# Fitting a nanobody to the helix, loop and strand of Prp

How do you grip a protein surface whose side chains are mostly content in water? That is the problem at this site on Prp, a ribosomal processing cysteine protease from Bacillota. A helix with charges of both signs leads through a proline-containing loop into a polar strand, and any charge a binder buries there needs a partner to repay the lost solvation.

Target sequence: MIHVRVKRAGGMISRVTVSGHAGSAPKGEDLICSAVSALVQTFYFSLQRLLQLDVNADVRDGYLAVSIPAEIQAETEAKVALLANSMLVGLEEIDRSYPGFLKVSEE

Starting nanobody (VHH, 115 residues): QVQLQESGGGLVQAGGSLRLSCAVSGIIFSLYNMYWYRQAPGKQRELVAIISSIDIIVYADSAKGRFTISRDNTKNTVYLQMDNLKPEDTAVYYCNAHRLTLDYWGQGTQVTVSS

In silico complex, binder last:
Amino acid sequence: MIHVRVKRAGGMISRVTVSGHAGSAPKGEDLICSAVSALVQTFYFSLQRLLQLDVNADVRDGYLAVSIPAEIQAETEAKVALLANSMLVGLEEIDRSYPGFLKVSEE
Amino acid sequence: QVQLQESGGGLVQAGGSLRLSCAVSGIIFSLYNMYWYRQAPGKQRELVAIISSIDIIVYADSAKGRFTISRDNTKNTVYLQMDNLKPEDTAVYYCNAHRLTLDYWGQGTQVTVSS
């Protein structure tokens, strides 16, 4: 089971955590882990490269956490929200097509 | 405001059948993945079956070949048909609706299978 936890501050996503992806994943879960990782990493790199935000990532075996700066301009906040919602759309489509592999929750 | 209401539980002899229903209100039901879980006394809650919002179905190993999950989006209801029941199927059965970070649970219905 891959867990994606979303933390919000003031309605804005402040942290995304992916866990439960160990190197010895069951067959089929490897593919879902890769898809989830790609969505979350695309979000992280989009914030960093497209919006030039100072975004911190904590990467360990079977664990990825992305933290978003607390103070950003309103125009940039709207773009972050769009990118975050795009990631959530992708996660929802994975969960409906491959139920039982992914749990998205709020912390 | 959101309510999940299980029904159809009860006492049944081993080898018998039961059909559980879960009526859901307060959400756009067709957008939710629907789950059945169960919890026997002294055990952890375990997954029984999933039916996603696009009708992809998954069964736990203990349910395969004996249980059938289905949904009716016009009635906002998910079902669990349980056939060839065994004493080890005795548990409280819970309905769960999940979409992204939204997660709702029913209060459960007791299923008791006597030998």

All structures and binding changes here come from computation, not measurement. Numbering runs sequentially along each chain, without an antibody scheme. Each round mutates the current lead, initially the starting nanobody.

## Polar contacts on the helix and strand

Round 1 is Asn33→Arg in CDR1, where the asparagine hydrogen-bonds to target Asp95. Relative to the current lead, this is likely to be highly detrimental to binding. The variant has no dependable modelled placement. Arginine complements aspartate in charge, but may be too long for this spot and could be repelled by target Arg96.

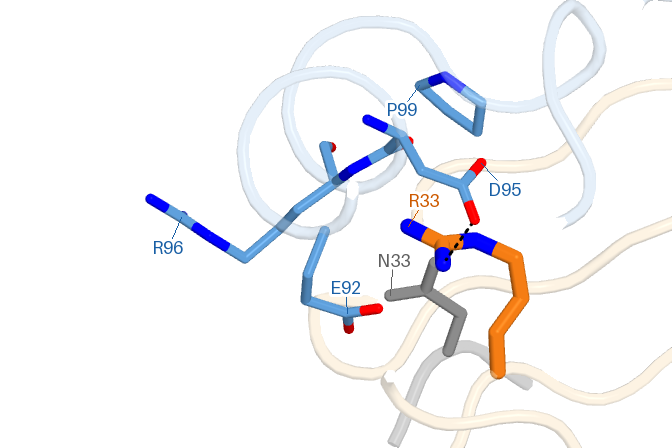
Asn33→Arg near target Glu92, Asp95, Arg96 and Pro99, with the old side chain gray, the new one orange and target residues blue. Dashes in these pictures mark polar contacts in a single prediction; some don't hold up in repeat predictions, and the text doesn't count them.

Round 2, Asp103→Trp, replaces a CDR3 aspartate that forms a salt bridge with target Lys103. Under this variant, the interaction is predicted to be disfavoured. Its position on the target becomes uncertain. Losing the charge pair, accommodating a bulky indole, or both could be responsible.

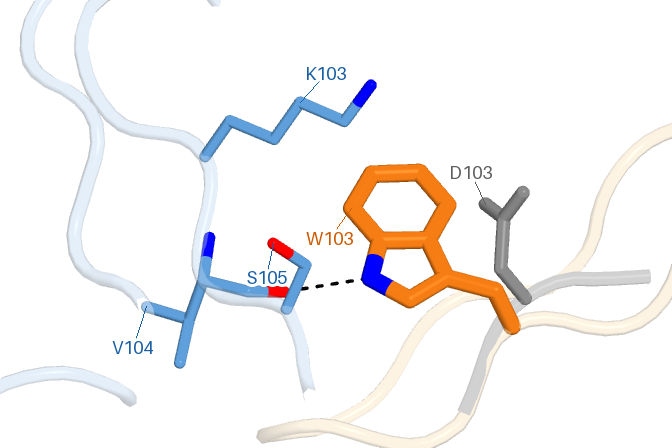
Asp103→Trp beside target Lys103, Val104 and Ser105.

Round 3 tries Arg99→Thr in CDR3. The arginine lies against target Glu92 and forms a salt bridge with it, though it also comes close to the like charge of target Arg96. In summary, a large predicted setback. No clear binding mode emerges, presumably because threonine has neither the reach nor the charge to hold the glutamate.

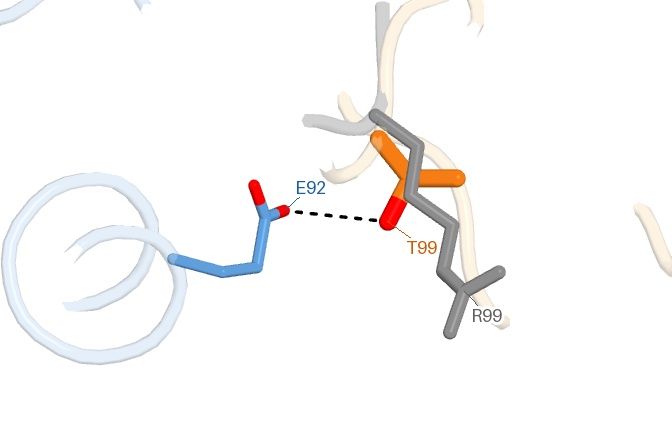
Arg99→Thr opposite target Glu92.

## CDR2 and CDR3 along the helix

Round 4 is Ser52→Tyr. This CDR2 serine hydrogen-bonds to the backbone of target Arg96 and nestles against that residue and target Pro99. The mutation is expected to damage binding severely, and the complex cannot be modelled with confidence. A serine that reaches the backbone implies a close approach, probably too close for an aromatic ring.

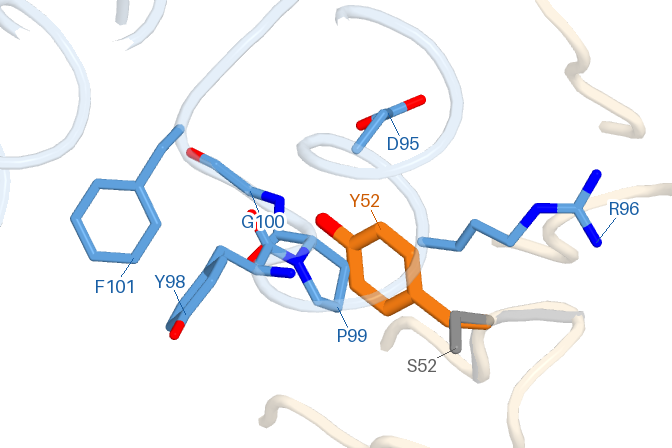
Ser52→Tyr, overlaid on the lead's pose, near target Asp95, Arg96, Tyr98 and Pro99.

Round 5, Leu100→His, alters a CDR3 leucine resting on target Leu88 and Glu92. Here the predicted interaction is essentially unaffected, so the lead stays. Histidine only grazes target Leu88, Glu92 and Val104, and binder Arg99 no longer sits near target Arg96. Either the leucine's packing is worth little, or reduced repulsion offsets its loss.

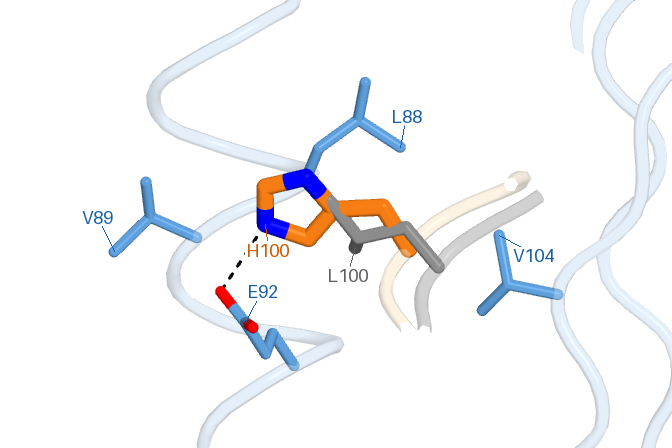
Leu100→His among target Leu88, Val89, Glu92 and Val104.

## The proline contact and the strand edge

Round 6 combines Ile50→Glu + His98→Asp. In CDR2, Ile50 covers target Pro99; in CDR3, His98 leans on and hydrogen-bonds to target Lys103, and also bonds to the backbone of target Val104. The predicted result is a major setback, with no settled docking. A carboxylate suits a proline ring poorly, and aspartate may not reproduce the histidine's bonds, but the two effects cannot be separated.

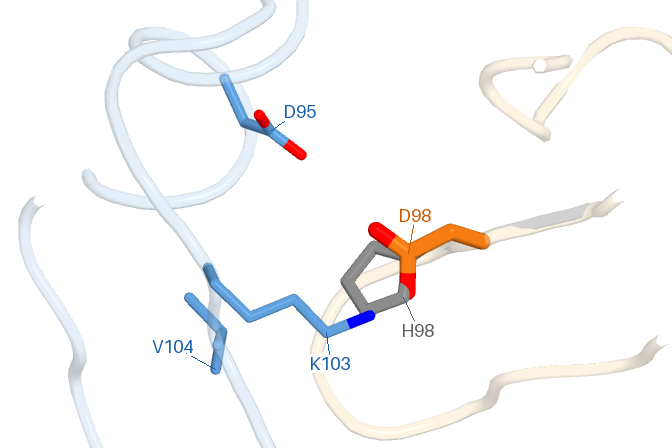
His98→Asp, overlaid on the lead's pose, near target Asp95, Lys103 and Val104.

Round 7, Ile50→Thr + Leu100→Asn, puts polar residues at the contact with target Pro99 and the one with target Leu88 and Glu92. The pair is likely to be very harmful to binding, and it yields no trustworthy geometry. Since binder position 100 accepts histidine, I suspect the loss of nonpolar surface at 50, although asparagine could contribute.

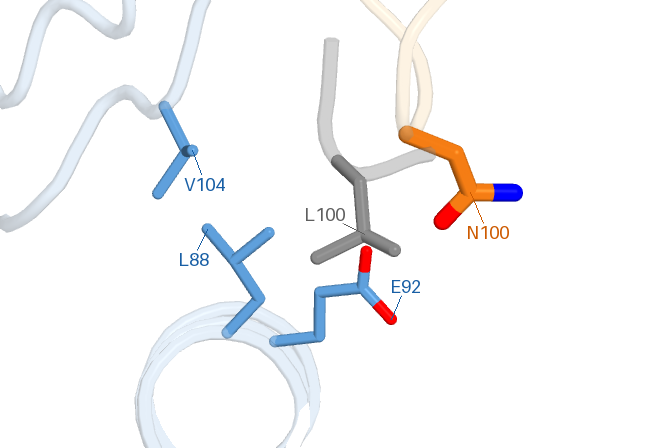
Leu100→Asn near target Leu88, Glu92 and Val104.

Round 8 is Ser53→Lys + Leu100→Val. The CDR2 serine hydrogen-bonds to target Arg96, while the leucine contacts target Leu88 and Glu92. Under this variant, binding is predicted to be strongly disfavoured. The nanobody's placement is unresolved. Lysine would trade a hydrogen-bond acceptor for a positive charge beside the arginine, a plausible cause, though valine's branching might also strain CDR3.

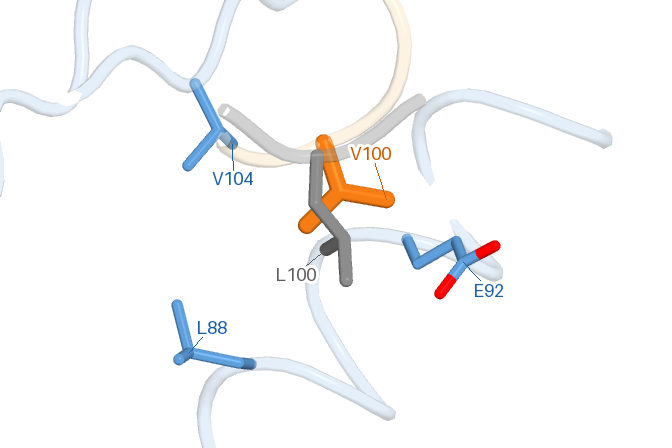
Leu100→Val facing target Leu88, Glu92 and Val104.

Round 9, Ile50→Met + His98→Asp, returns to the residues touching target Pro99 and target Lys103 and Val104. The summary is a large computed setback, without a credible bound arrangement. Methionine preserves the nonpolar character, so suspicion falls on the aspartate shared with round 6, perhaps repelled by target Asp95. Methionine's different shape remains another explanation.

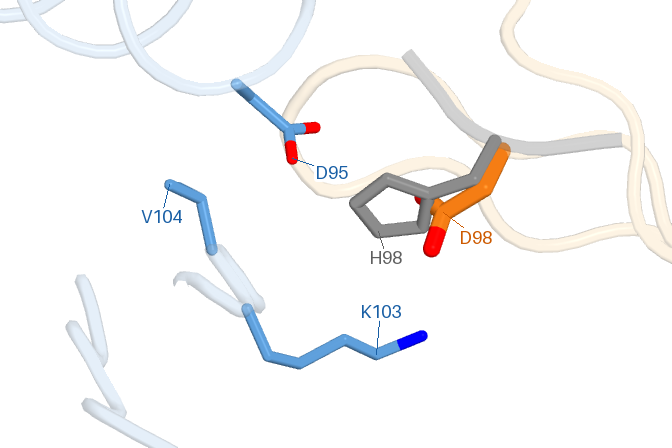
His98→Asp, superimposed on the lead's pose, with target Asp95, Lys103 and Val104.

## The CDR3 loop and the target's turn

Round 10 is Thr101→Ile. The CDR3 threonine lies along target Ser105 and Glu106 and hydrogen-bonds to the latter. This is likely to weaken binding greatly, and no reliable complex results. Isoleucine keeps the branched shape but adds bulk and removes the hydroxyl, which seems a poor exchange against a polar strand.

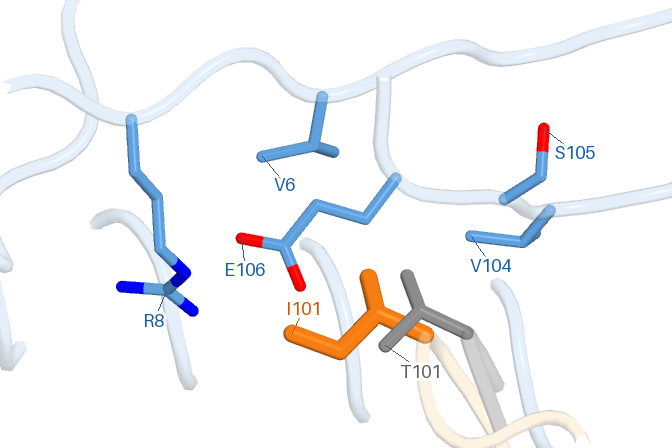
Thr101→Ile near target Arg8, Val104, Ser105 and Glu106.

Round 11, Leu100→Gly, removes the side chain that meets target Leu88 and Glu92. Under this variant, the interaction is predicted to be favoured, and it becomes the current lead. Glycine just brushes target Glu92 and Val104, and binder Arg99 is no longer close to target Arg96. Histidine relieves that repulsion too without a net gain, so the contacts do not fully explain this. Glycine's backbone freedom may let the loop settle better.

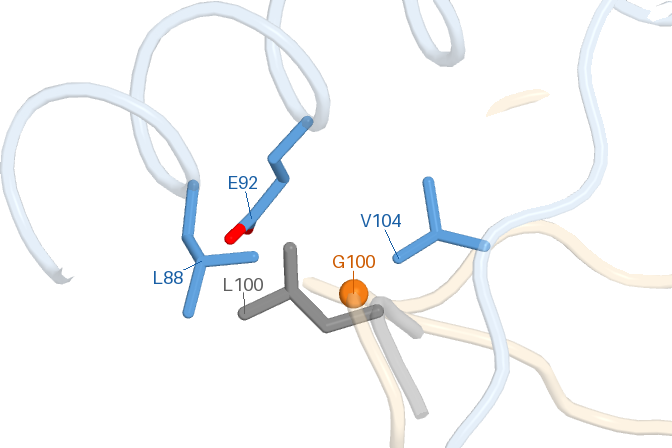
Leu100→Gly beside target Leu88, Glu92 and Val104.

Round 12 tests Ile50→Tyr alone, at the contact with target Pro99. It comes out as a severe predicted setback, leaving the docking ill defined. Aromatic rings often stack well on proline, but this one may lack room. Together with the paired mutations at this position, that suggests a need for isoleucine's particular size and shape.

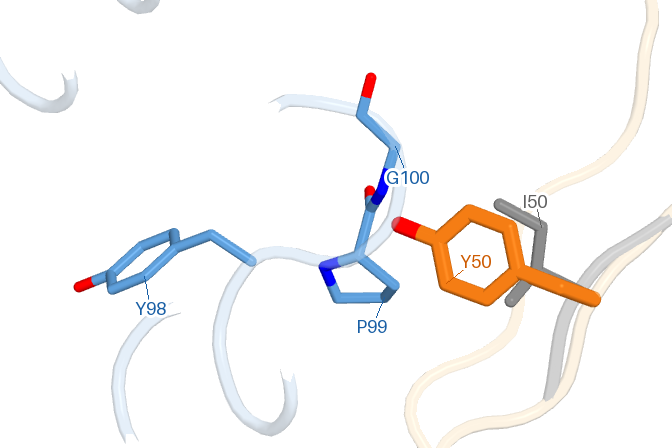
Ile50→Tyr, overlaid on the lead's pose, against target Tyr98, Pro99 and Gly100.

Round 13 is Leu31→Asp + His98→Thr. Leu31, in CDR1, has no steady target contact; His98 rests on target Lys103 and bonds to the backbone of target Val104. The pair is likely to benefit binding, and both mutations carry into the new lead. Asp31 also makes no lasting contact, Thr98 only skims target Asp95 and Lys103, and binder Thr101 gains packing against target Val104. A smaller, uncharged residue at 98 may let CDR3 lie closer to the strand, but neither mutation can be credited alone.

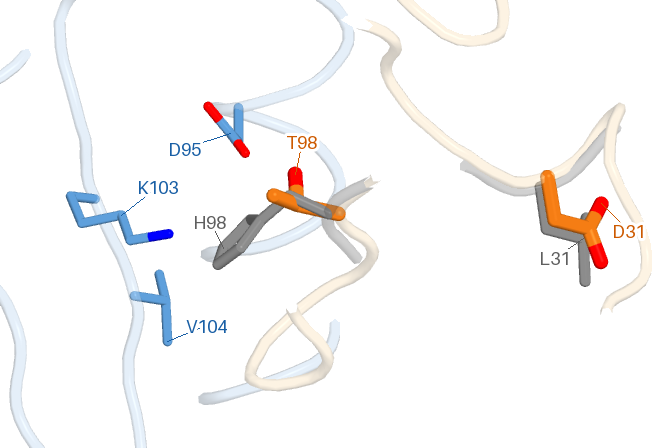
Leu31→Asp + His98→Thr, shown with target Asp95, Lys103 and Val104.

## Around the charged face of the helix

Round 14, Arg99→Pro, replaces the salt-bridge partner of target Glu92. With this mutation, the interaction is expected to be heavily disfavoured. There is no convincing bound model. Proline restricts the backbone, but threonine fares badly here too, so the missing charge pair is the simplest shared explanation.

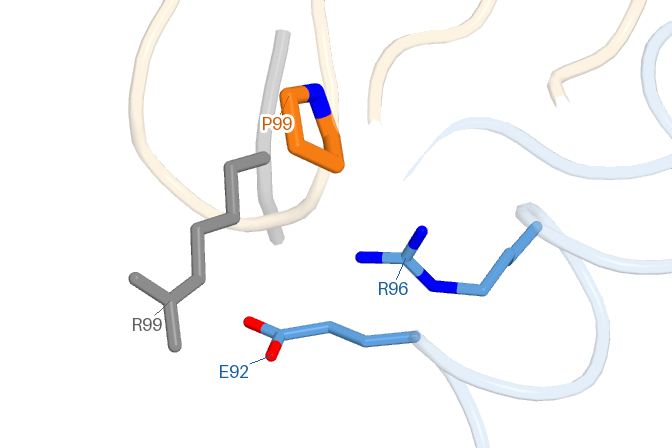
Arg99→Pro near target Glu92 and Arg96.

Round 15 pairs Tyr35→Phe + Ser52→Glu. Tyr35, in CDR1, has only glancing contact with target Asp95; Ser52 bonds to the backbone of target Arg96 and touches Pro99. In short, a large predicted setback, with the binding mode left in doubt. Glutamate might pair with an arginine given space, but probably crowds this close contact. The lost tyrosine hydroxyl may matter as well.

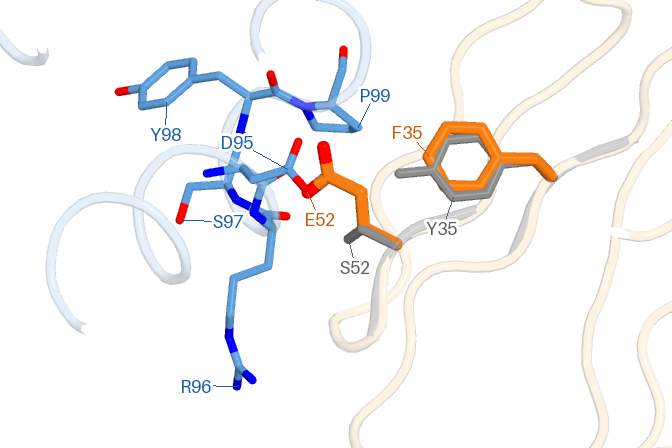
Tyr35→Phe + Ser52→Glu, overlaid on the lead's pose, near target Asp95, Arg96, Ser97 and Pro99.

Round 16 is Thr98→Arg + Gly100→Leu. The threonine lightly touches target Asp95 and Lys103, and the glycine target Glu92 and Val104. The combination is likely to be neutral for binding, so the lead is kept. Leu100 packs against target Leu88, Leu91 and Glu92, while Arg98 approaches the like charge of target Lys103 and binder Asp103 loses its salt bridge. Added packing may balance poorer electrostatics. That bridge seems dispensable here, which hints that tryptophan's bulk matters in round 2.

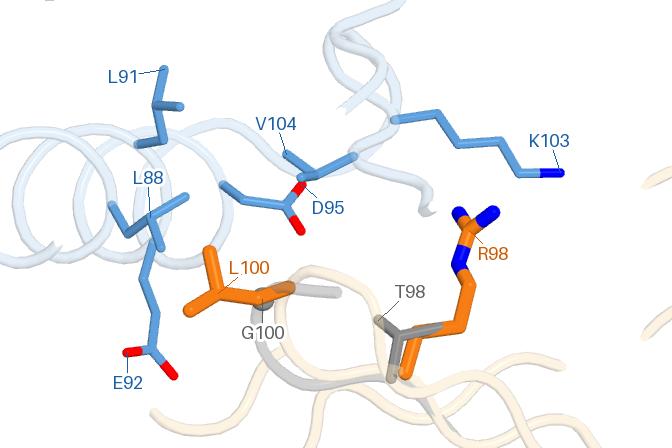
Thr98→Arg + Gly100→Leu among target Leu88, Leu91, Glu92, Asp95 and Lys103.

Round 17, Ile50→Ser + Ser52→Phe, changes the isoleucine covering target Pro99 and the serine fitted against that proline and the Arg96 backbone. Binding is predicted to be sharply disfavoured, and no well-defined complex forms. Moving the bulk from one position to the other plausibly leaves a gap at 50 and a clash at 52, though either might suffice.

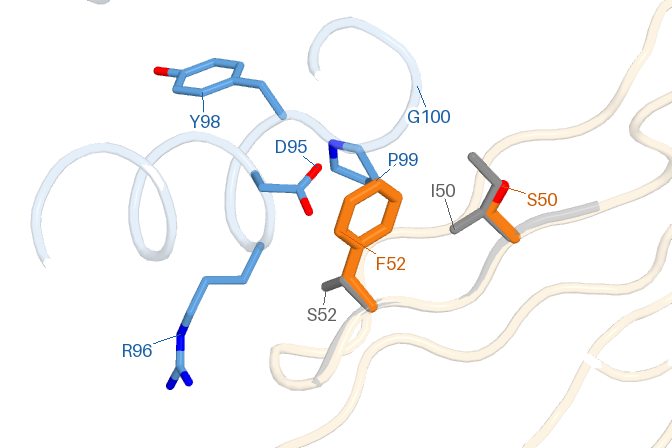
Ile50→Ser + Ser52→Phe, overlaid on the lead's pose, near target Asp95, Arg96, Tyr98 and Pro99.

## What this target wants

The best design is the round 13 lead, carrying Leu31→Asp + His98→Thr + Leu100→Gly. Its predicted binding is far better than the starting nanobody's, with moderate confidence in the modelled interface.

Final sequence: QVQLQESGGGLVQAGGSLRLSCAVSGIIFSDYNMYWYRQAPGKQRELVAIISSIDIIVYADSAKGRFTISRDNTKNTVYLQMDNLKPEDTAVYYCNATRGTLDYWGQGTQVTVSS

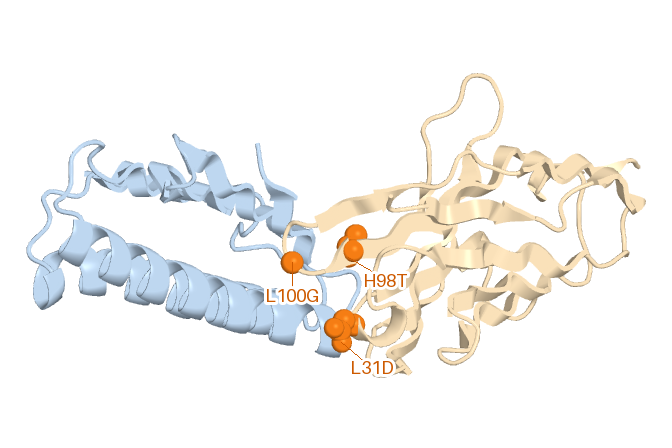
The final complex, with the target pale blue, the binder pale orange and the side chains that differ from the start as orange spheres.

On the helix, the predictions favour a long positive side chain, binder Arg99, for target Glu92, and a short polar one, binder Asn33, for target Asp95. Target Arg96 is best met by the small hydroxyls of binder Ser52 and Ser53, with Ile54 alongside. Target Pro99 takes branched nonpolar cover from binder Ile50, Ile56 and Val58, although positions 54, 56 and 58 are untested.

Along the strand, they favour binder Thr101 against target Val104, Ser105 and Glu106, and binder Asp103 opposite target Lys103. Glycine at binder position 100 is predicted to help despite making less contact. Threonine at 98 and aspartate at 31 are supported only as a pair.

The models argue against aromatic bulk at binder positions 50, 52 and 103, arginine at 33, isoleucine at 101 and giving up Arg99. On the weaker evidence of paired mutations, also avoid lysine at 53, aspartate at 98 and polar residues at 50. At this site, an opposite charge or extra bulk appears useful only where there is room for it.